Substitutions in a minibinder against a Chlorobiales BMC domain-containing protein

The target is a BMC domain-containing protein from Chlorobiales.

Target sequence: MSALGIVETKGFVGALEAANAMLKAGNVELVSKEAIGGGYVAVVVKGEQPAVKHAVEAGAIAAQRAGELISAHMLENPHEHLYRLLSKV

Starting binder: LKKKIRFLTITITPDDDDDDDDTLKITIQIGDEIITANVKRNDDDLEDALEKLFSKLDNNVNVIVRIKSDDPEIELRAYLITRKLLRQ

Predicted complex (target, then binder):
């Protein structure tokens, strides 16, 4: 069962740094990178729970260092249409 | 100075003990601290509970919110609520 990791930043630079760190820290797959208005960007990865945990931790640290970390989440039982709902304000 | 980053684990389970009402048990853990609340299974009560719990968080810590629920619909609702709270 795949978990999801979601890191949201203000600014594209923070999102790029978060995505890079997440992919380096864990065996995870990048699912999406969505600009949602107002300068907010969400980076979503999926993988096994231990890999996602490491990835989200690294991504949050990188986002905070490079820009403004807005939120970070780990979901263990993601809804099948979650990617559809990630753009809600 | 950069804030410390910590996991905040939210576990949401049905409260099945002997209650006819749809009640959820919410357990929040950050470090060694554990807070538990019971709420009705509806969006307003869940949001009110999470809002109150998040208002008590230390301003010197950024949290990674880990949501644990066997019900994907509840997990999604908790994600949307906590995302909204963290954006404030």
């Amino acid at each position: 069962m795949s978990a999801l990791g979601i890191v949201e930043t203000k600014g594209f630079v923070g999102a790029l740094e978060a995505a890079n760190a997440m992919l380096k820290a864990g065996n995870v797959e990048l699912v999406s990178k969505e600009a949602i208005g107002g300068g907010y960007v969400a980076v979503v990865v999926k993988g096994e729970q231990p890999a996602v945990k490491h990835a989200v931790e690294a991504g949050a640290i990188a986002a905070q260092r490079a820009g403004e970390l807005i939120s970070a989440h780990m979901l263990e039982n993601p809804h099948e249409h979650l990617y559809r709902l990630l753009s809600k304000v | 100075l950069k804030k410390k980053i910590r996991f905040l684990t939210i576990t949401i389970t049905p409260d099945d003990d002997d209650d006819d009402d749809d009640t959820l048990k919410i357990t929040i853990q950050i470090g060694d601290e554990i807070i538990t609340a019971n709420v009705k299974r509806n969006d307003d009560d869940l949001e009110d509970a999470l809002e109150k719990l998040f208002s008590k968080l230390d301003n010197n810590v950024n949290v990674i919110v880990r949501i644990k629920s066997d019900d994907p619909e509840i997990e999604l609702r908790a994600y949307l609520i906590t995302r909204k709270l963290l954006r404030q």

All structures and binding outcomes here are computed predictions, and none comes from an experiment.

1. The binder substitutions S69P and P72Y together are predicted to impair binding severely. Loop position 69 only grazes target N77 either way, and position 72, in helix 2, rests against target H79 as proline or tyrosine. Binder E75 trades target N77 for P78, and binder K2 loses target R65. Relocating a proline may strain the approach to the helix, but neither substitution is tested alone. The starting design remains the incumbent, the best so far.

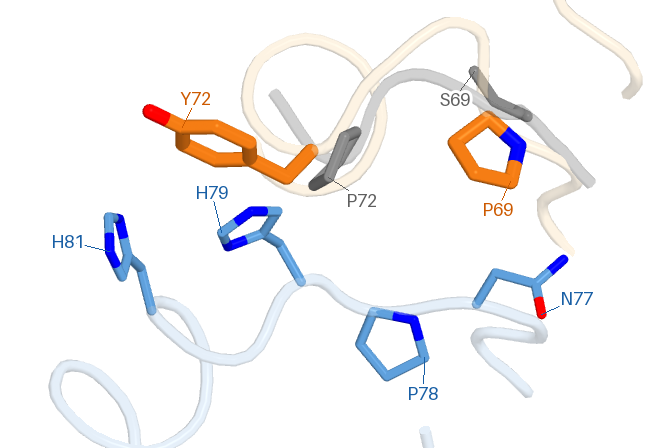
S69P and P72Y near target N77, P78 and H79, with old side chains gray, new ones orange and target residues blue. These views use one predicted model apiece and draw its polar contacts as dashes; the discussion ignores those that don't recur across predictions.

2. R83L, in the binder's helix 2, leaves computed binding about the same. The arginine only brushes target E8, S71, H73 and K88, while leucine settles against H73. One modest contact seems to compensate for several marginal ones, and R83 stays.

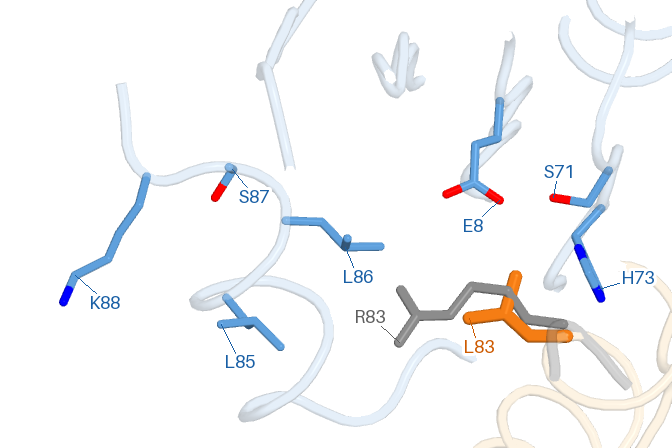
R83L with target E8, S71, H73 and K88.

3. N62F, on binder strand 4, is predicted to improve binding. The asparagine hydrogen-bonds to target Q64 and touches L69. Phenylalanine gives up that bond but spreads across target L69, I70 and S71, while binder I5 loses its contact with Q64. Covering this largely nonpolar patch is probably worth more than a hydrogen bond that water can also supply. This variant becomes the incumbent.

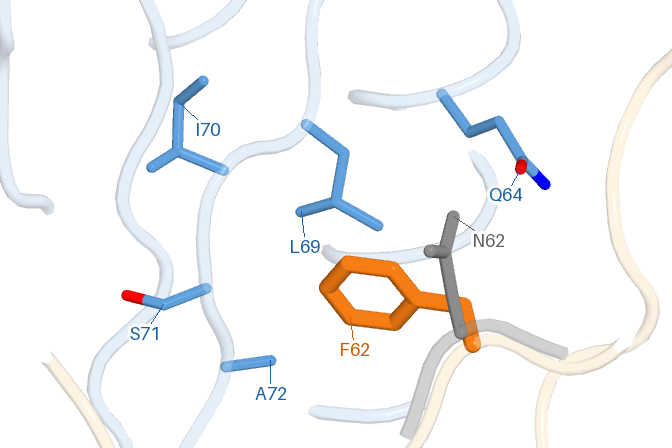
N62F with target Q64, L69, I70 and S71.

4. With F7W on binder strand 1, the calculation shows no real change. Phenylalanine lies against K53 and E57 on a target helix. Tryptophan keeps both, reaches target V56 and M74, and hydrogen-bonds to E57. The extra contacts bring no apparent benefit, so F7 is kept.

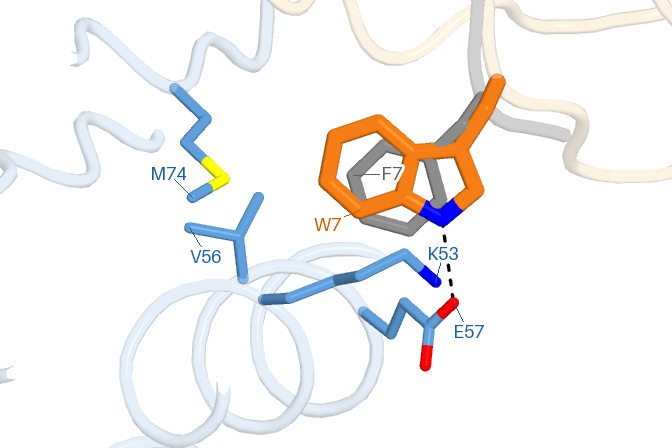
F7W with target K53, V56, E57 and M74.

5. L86K, near the end of binder helix 2, is expected to have little effect on affinity. Lysine contacts target S71 as leucine does, presumably through its hydrocarbon stem, though binder R87 loses target I70. The site tolerates a positive charge, but the incumbent keeps L86.

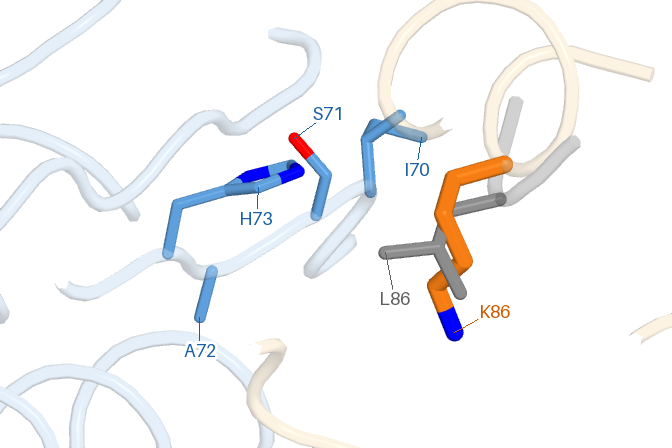
L86K with target I70, S71, A72 and H73.

6. Computed binding holds steady with L76E in binder helix 2. Both side chains lean on target L85, and binder Y79 loses its contact with target L86. Burying a carboxylate is usually costly, so this position is probably partly exposed to water. The substitution is not adopted.

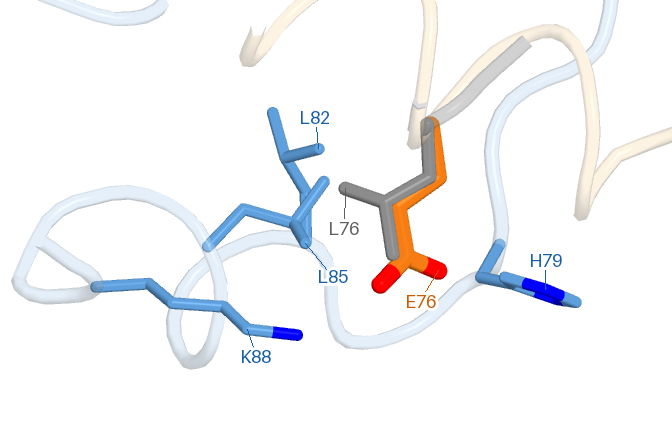
L76E with target H79, L82, L85 and K88.

7. F7L is neither favored nor disfavored by the calculation. The smaller side chain on binder strand 1 leaves target K53 and E57 for M74, which binder I64 now touches too. An aromatic ring appears to be optional here, and the incumbent stands.

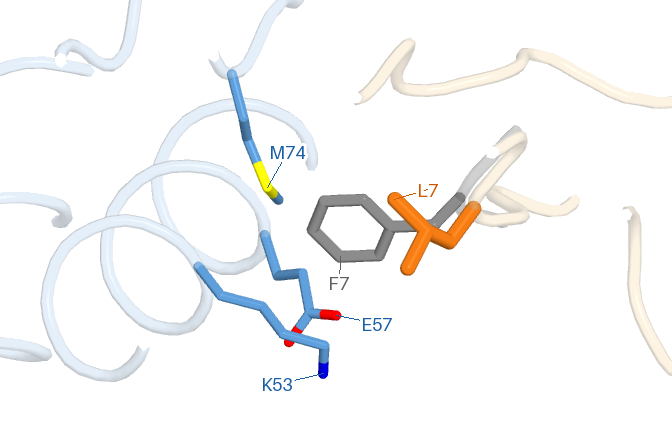
F7L with target K53, E57 and M74.

8. Pairing K3E with L86E in the binder is predicted to weaken binding. In the N-terminal loop, position 3 loses its backbone hydrogen bond to target Q64, and binder K2 also leaves Q64, although binder I5 regains it. In helix 2, the new E86 keeps target S71 and adds a hydrogen bond to the backbone of A72. The loosened loop or the added negative charge could be responsible, but the two substitutions cannot be separated. Both are dropped.

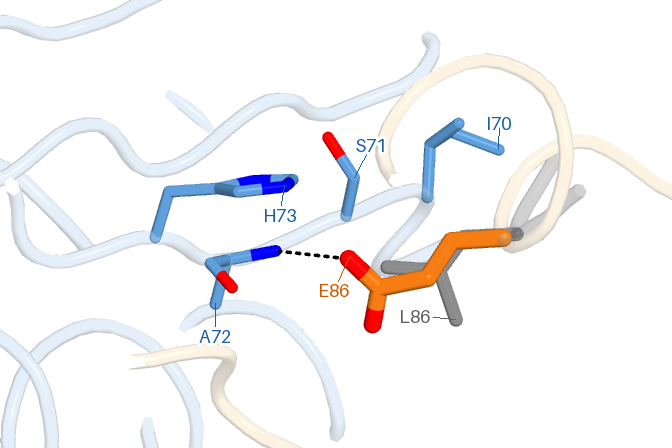
L86E with target I70, S71, A72 and H73.

9. Combining binder F7W and L76E makes no appreciable difference to predicted binding, as with each alone. Tryptophan now contacts target K53, V56 and M74 but not E57. The glutamate stays against target L85 and forms a salt bridge with K88. Exposed ion pairs often gain little over being solvated, which may apply here. The incumbent is unchanged.

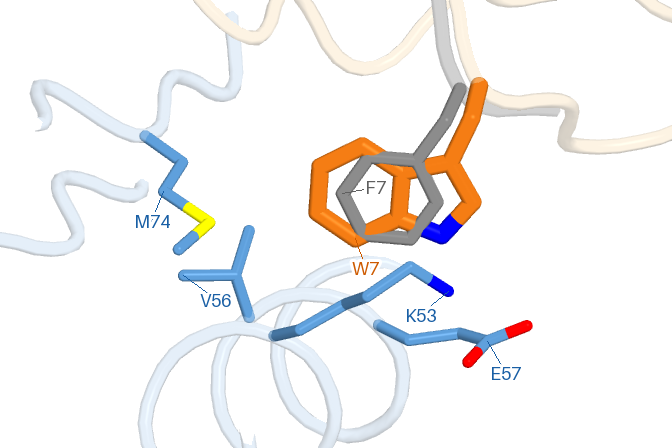
F7W with target K53, V56, E57 and M74.

10. The binder pair N59K and E75L is expected to enhance affinity. Loop position 59 has no persistent target contact before or after. In helix 2, the glutamate touches target L75 and N77 and hydrogen-bonds to the backbone of E76 and N77; leucine gives up those bonds and nestles against target L75 and P78. A nonpolar side chain plausibly suits these neighbors better than a carboxylate that must shed water. Still, N59K could contribute through charge or the fold, so the credit belongs to the pair. Both enter the incumbent.

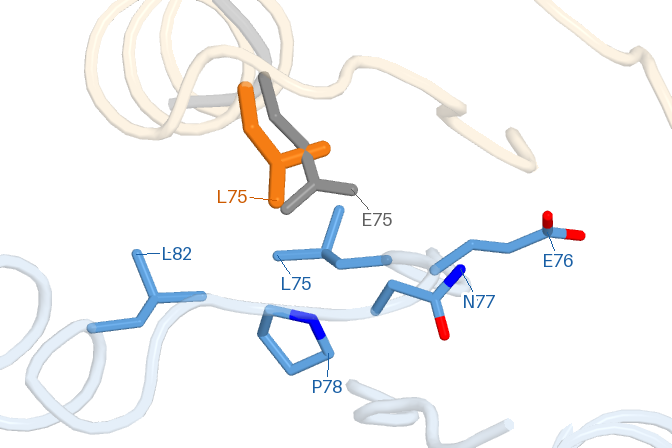
E75L with target L75, E76, N77 and P78.

11. Computed binding goes down with R83F in binder helix 2. Arginine skims target E8, S71, H73 and V89, whereas phenylalanine presses on E8 alone. Binder F62 picks up target A72. A nonpolar ring may be a poor neighbor for the E8 carboxylate, and R83 is retained.

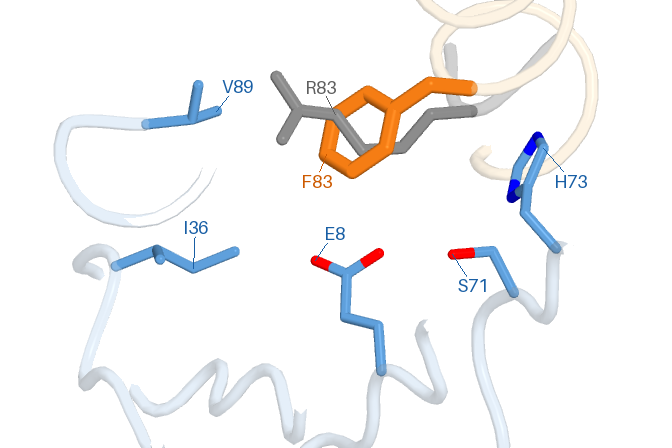
R83F with target E8, S71, H73 and V89.

12. Together, binder F62M and Y79L are strongly disfavored by the calculation. On strand 4, methionine keeps target L69 but loses I70 and S71. In helix 2, leucine keeps target I6, H73 and L75 but no longer reaches target L86. A new salt bridge from binder R83 to target E8 does not make up the difference. Both replacements remove a ring and cover less surface, a likely cause, though their shares are unknown. Neither is kept.

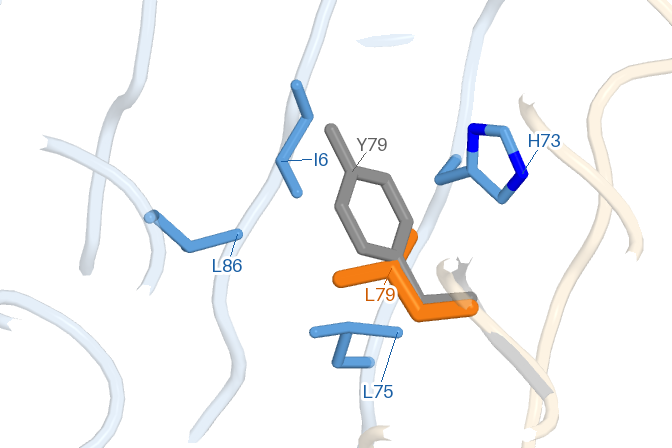
Y79L with target I6, H73, L75 and L86.

13. R83L, now made in the binder carrying N59K, N62F and E75L, is predicted to impair binding. Leucine again exchanges the arginine's glancing contacts for target H73, but this time binder Y79 loses target L86 and binder R87 loses target Y40. Since the same substitution was neutral in variant 2, its cost seems to depend on the surrounding interface, perhaps on how helix 2 sits. R83 stays.

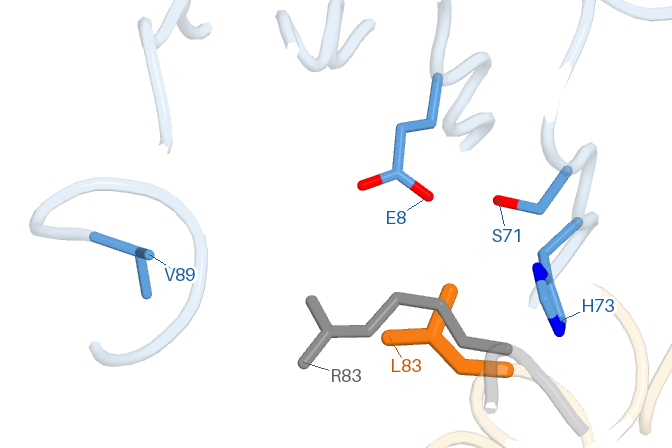
R83L with target E8, S71, H73 and V89.

14. Predicted affinity hardly moves with L80F in binder helix 2. Leucine touches target V89, while phenylalanine meets target L86 and K88. Binder R83 and R87 gain hydrogen bonds to the backbone of target L86 and G37, respectively, and binder Y79 loses target I6. The gains and losses seem to cancel, and L80 is kept.

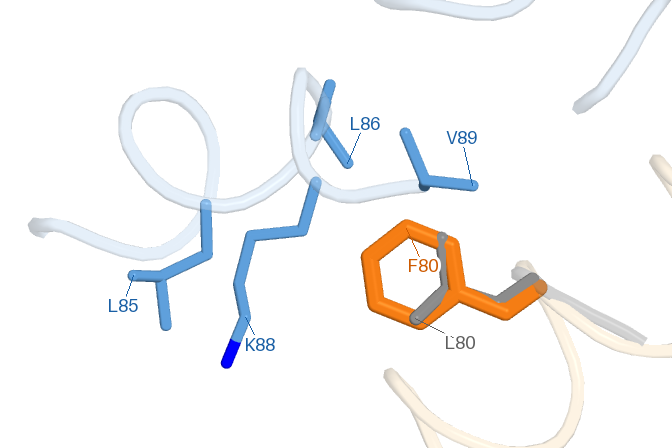
L80F with target L85, L86, K88 and V89.

15. Binder K2F with F7Q leaves computed binding essentially level. In the N-terminal loop, phenylalanine lies along target Q64 and R65 just as lysine does. On strand 1, glutamine makes only faint contact with target K53 and E57. Binder F62 gains target A72, while binder I64 loses target A60 and H73. Unless the effects offset each other, neither position is demanding. The incumbent stands.

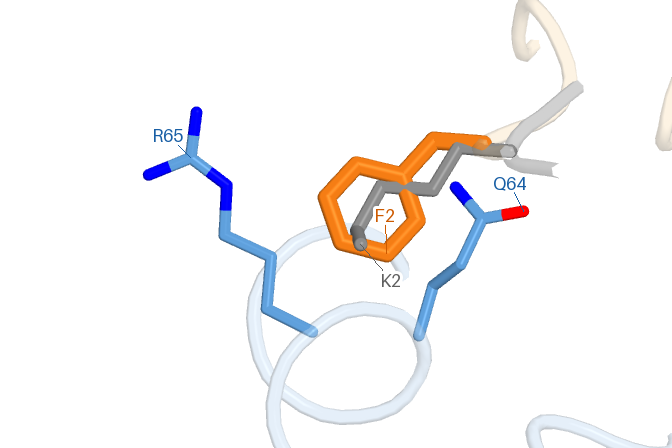
K2F with target Q64 and R65.

16. K3R, in the binder's N-terminal loop, is predicted neither to strengthen nor to weaken binding. The hydrogen bond to target Q64 survives, as makes sense for a bond made by the binder's backbone, and the positive charge is conserved. Binder F62 gains target A72 here too. K3 is retained.

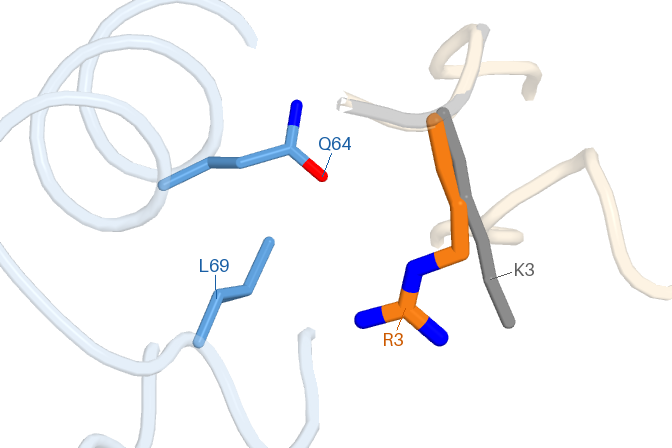
K3R with target Q64 and L69.

17. The calculation is indifferent to F7Y on binder strand 1. Tyrosine keeps target K53, hydrogen-bonds to its backbone and trades E57 for M74, while binder L75 gains target L82. Once again, new contacts at position 7 bring no predicted gain, and phenylalanine stays.

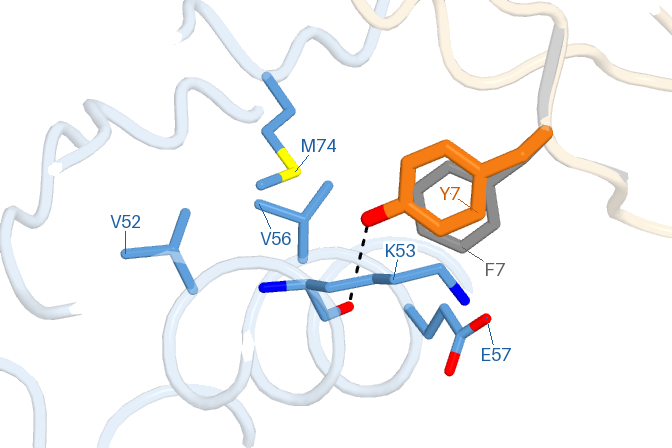
F7Y with target K53, E57 and M74.

18. K68R, on binder strand 4, yields about the same computed binding. Lysine rests against target E76, and arginine adds a salt bridge to it. Binder R66 already pairs with that glutamate, so another partner may have little to offer. The substitution is not carried forward.

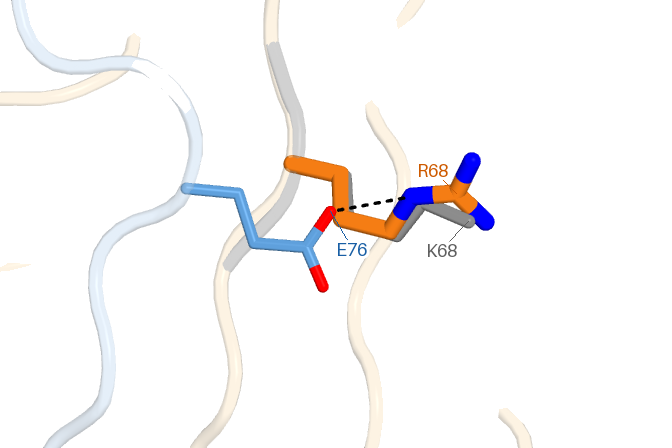
K68R with target E76.

19. I64W, on binder strand 4, is expected to reduce affinity sharply. Isoleucine fits between target V56, E57 and A60 on the helix and A72 and H73 on the neighboring strand. Tryptophan reaches K53 but loses A60 and H73, and binder K2 and K3 both let go of target Q64. The indole is probably too bulky for this groove and displaces the nearby loop. I64 stays.

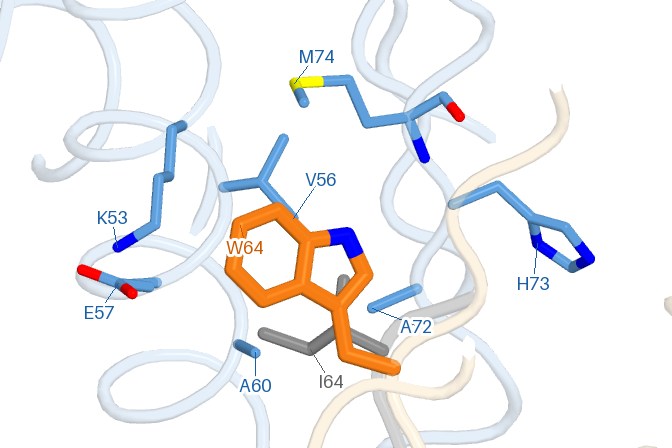
I64W with target K53, V56, E57, A60, A72 and H73.

The best design overall is variant 10, which carries N59K, N62F and E75L. It is predicted to bind far better than the start, and its interface is modelled with confidence.

Final binder: LKKKIRFLTITITPDDDDDDDDTLKITIQIGDEIITANVKRNDDDLEDALEKLFSKLDKNVFVIVRIKSDDPEILLRAYLITRKLLRQ

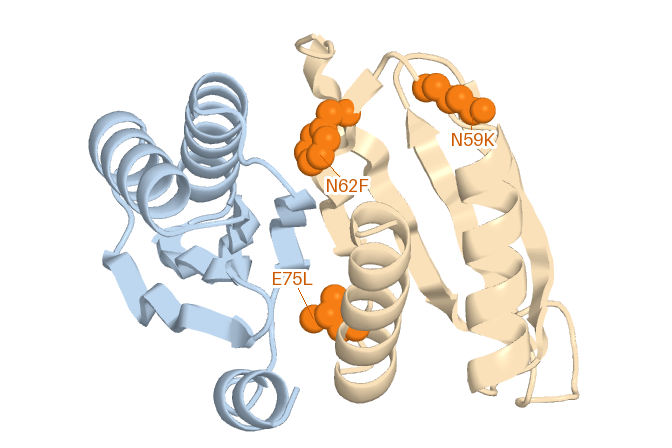
The final complex, with the target pale blue, the binder pale orange and side chains that differ from the start as orange spheres.

The predictions favor a binder that pairs with the target's strand and covers the nonpolar surface on either side. In the final model, binder V65 and I67 form backbone hydrogen bonds with target A72, M74 and E76, and binder R66 adds a salt bridge to E76. On one side, the calculation favors phenylalanine at binder 62, over target L69, I70 and S71, and a compact aliphatic residue such as isoleucine at binder 64.

On the other side, the favored helix 2 presents leucine at 75 to target L75 and P78, and tyrosine at 79 to target I6, H73, L75 and L86, although both positions were varied only alongside another substitution. Binder T82 hydrogen-bonds to target H73 and binder R87 pairs with target E8; neither was varied. Arginine is the safest of the residues tried at binder 83.

Binder positions 7, 68, 76 and 80 tolerate the replacements tried, and extra hydrogen bonds or salt bridges there bring no predicted gain. The predictions argue against tryptophan at 64, nonpolar replacements at 83 in the final design, and the pairs S69P with P72Y, K3E with L86E, and F62M with Y79L.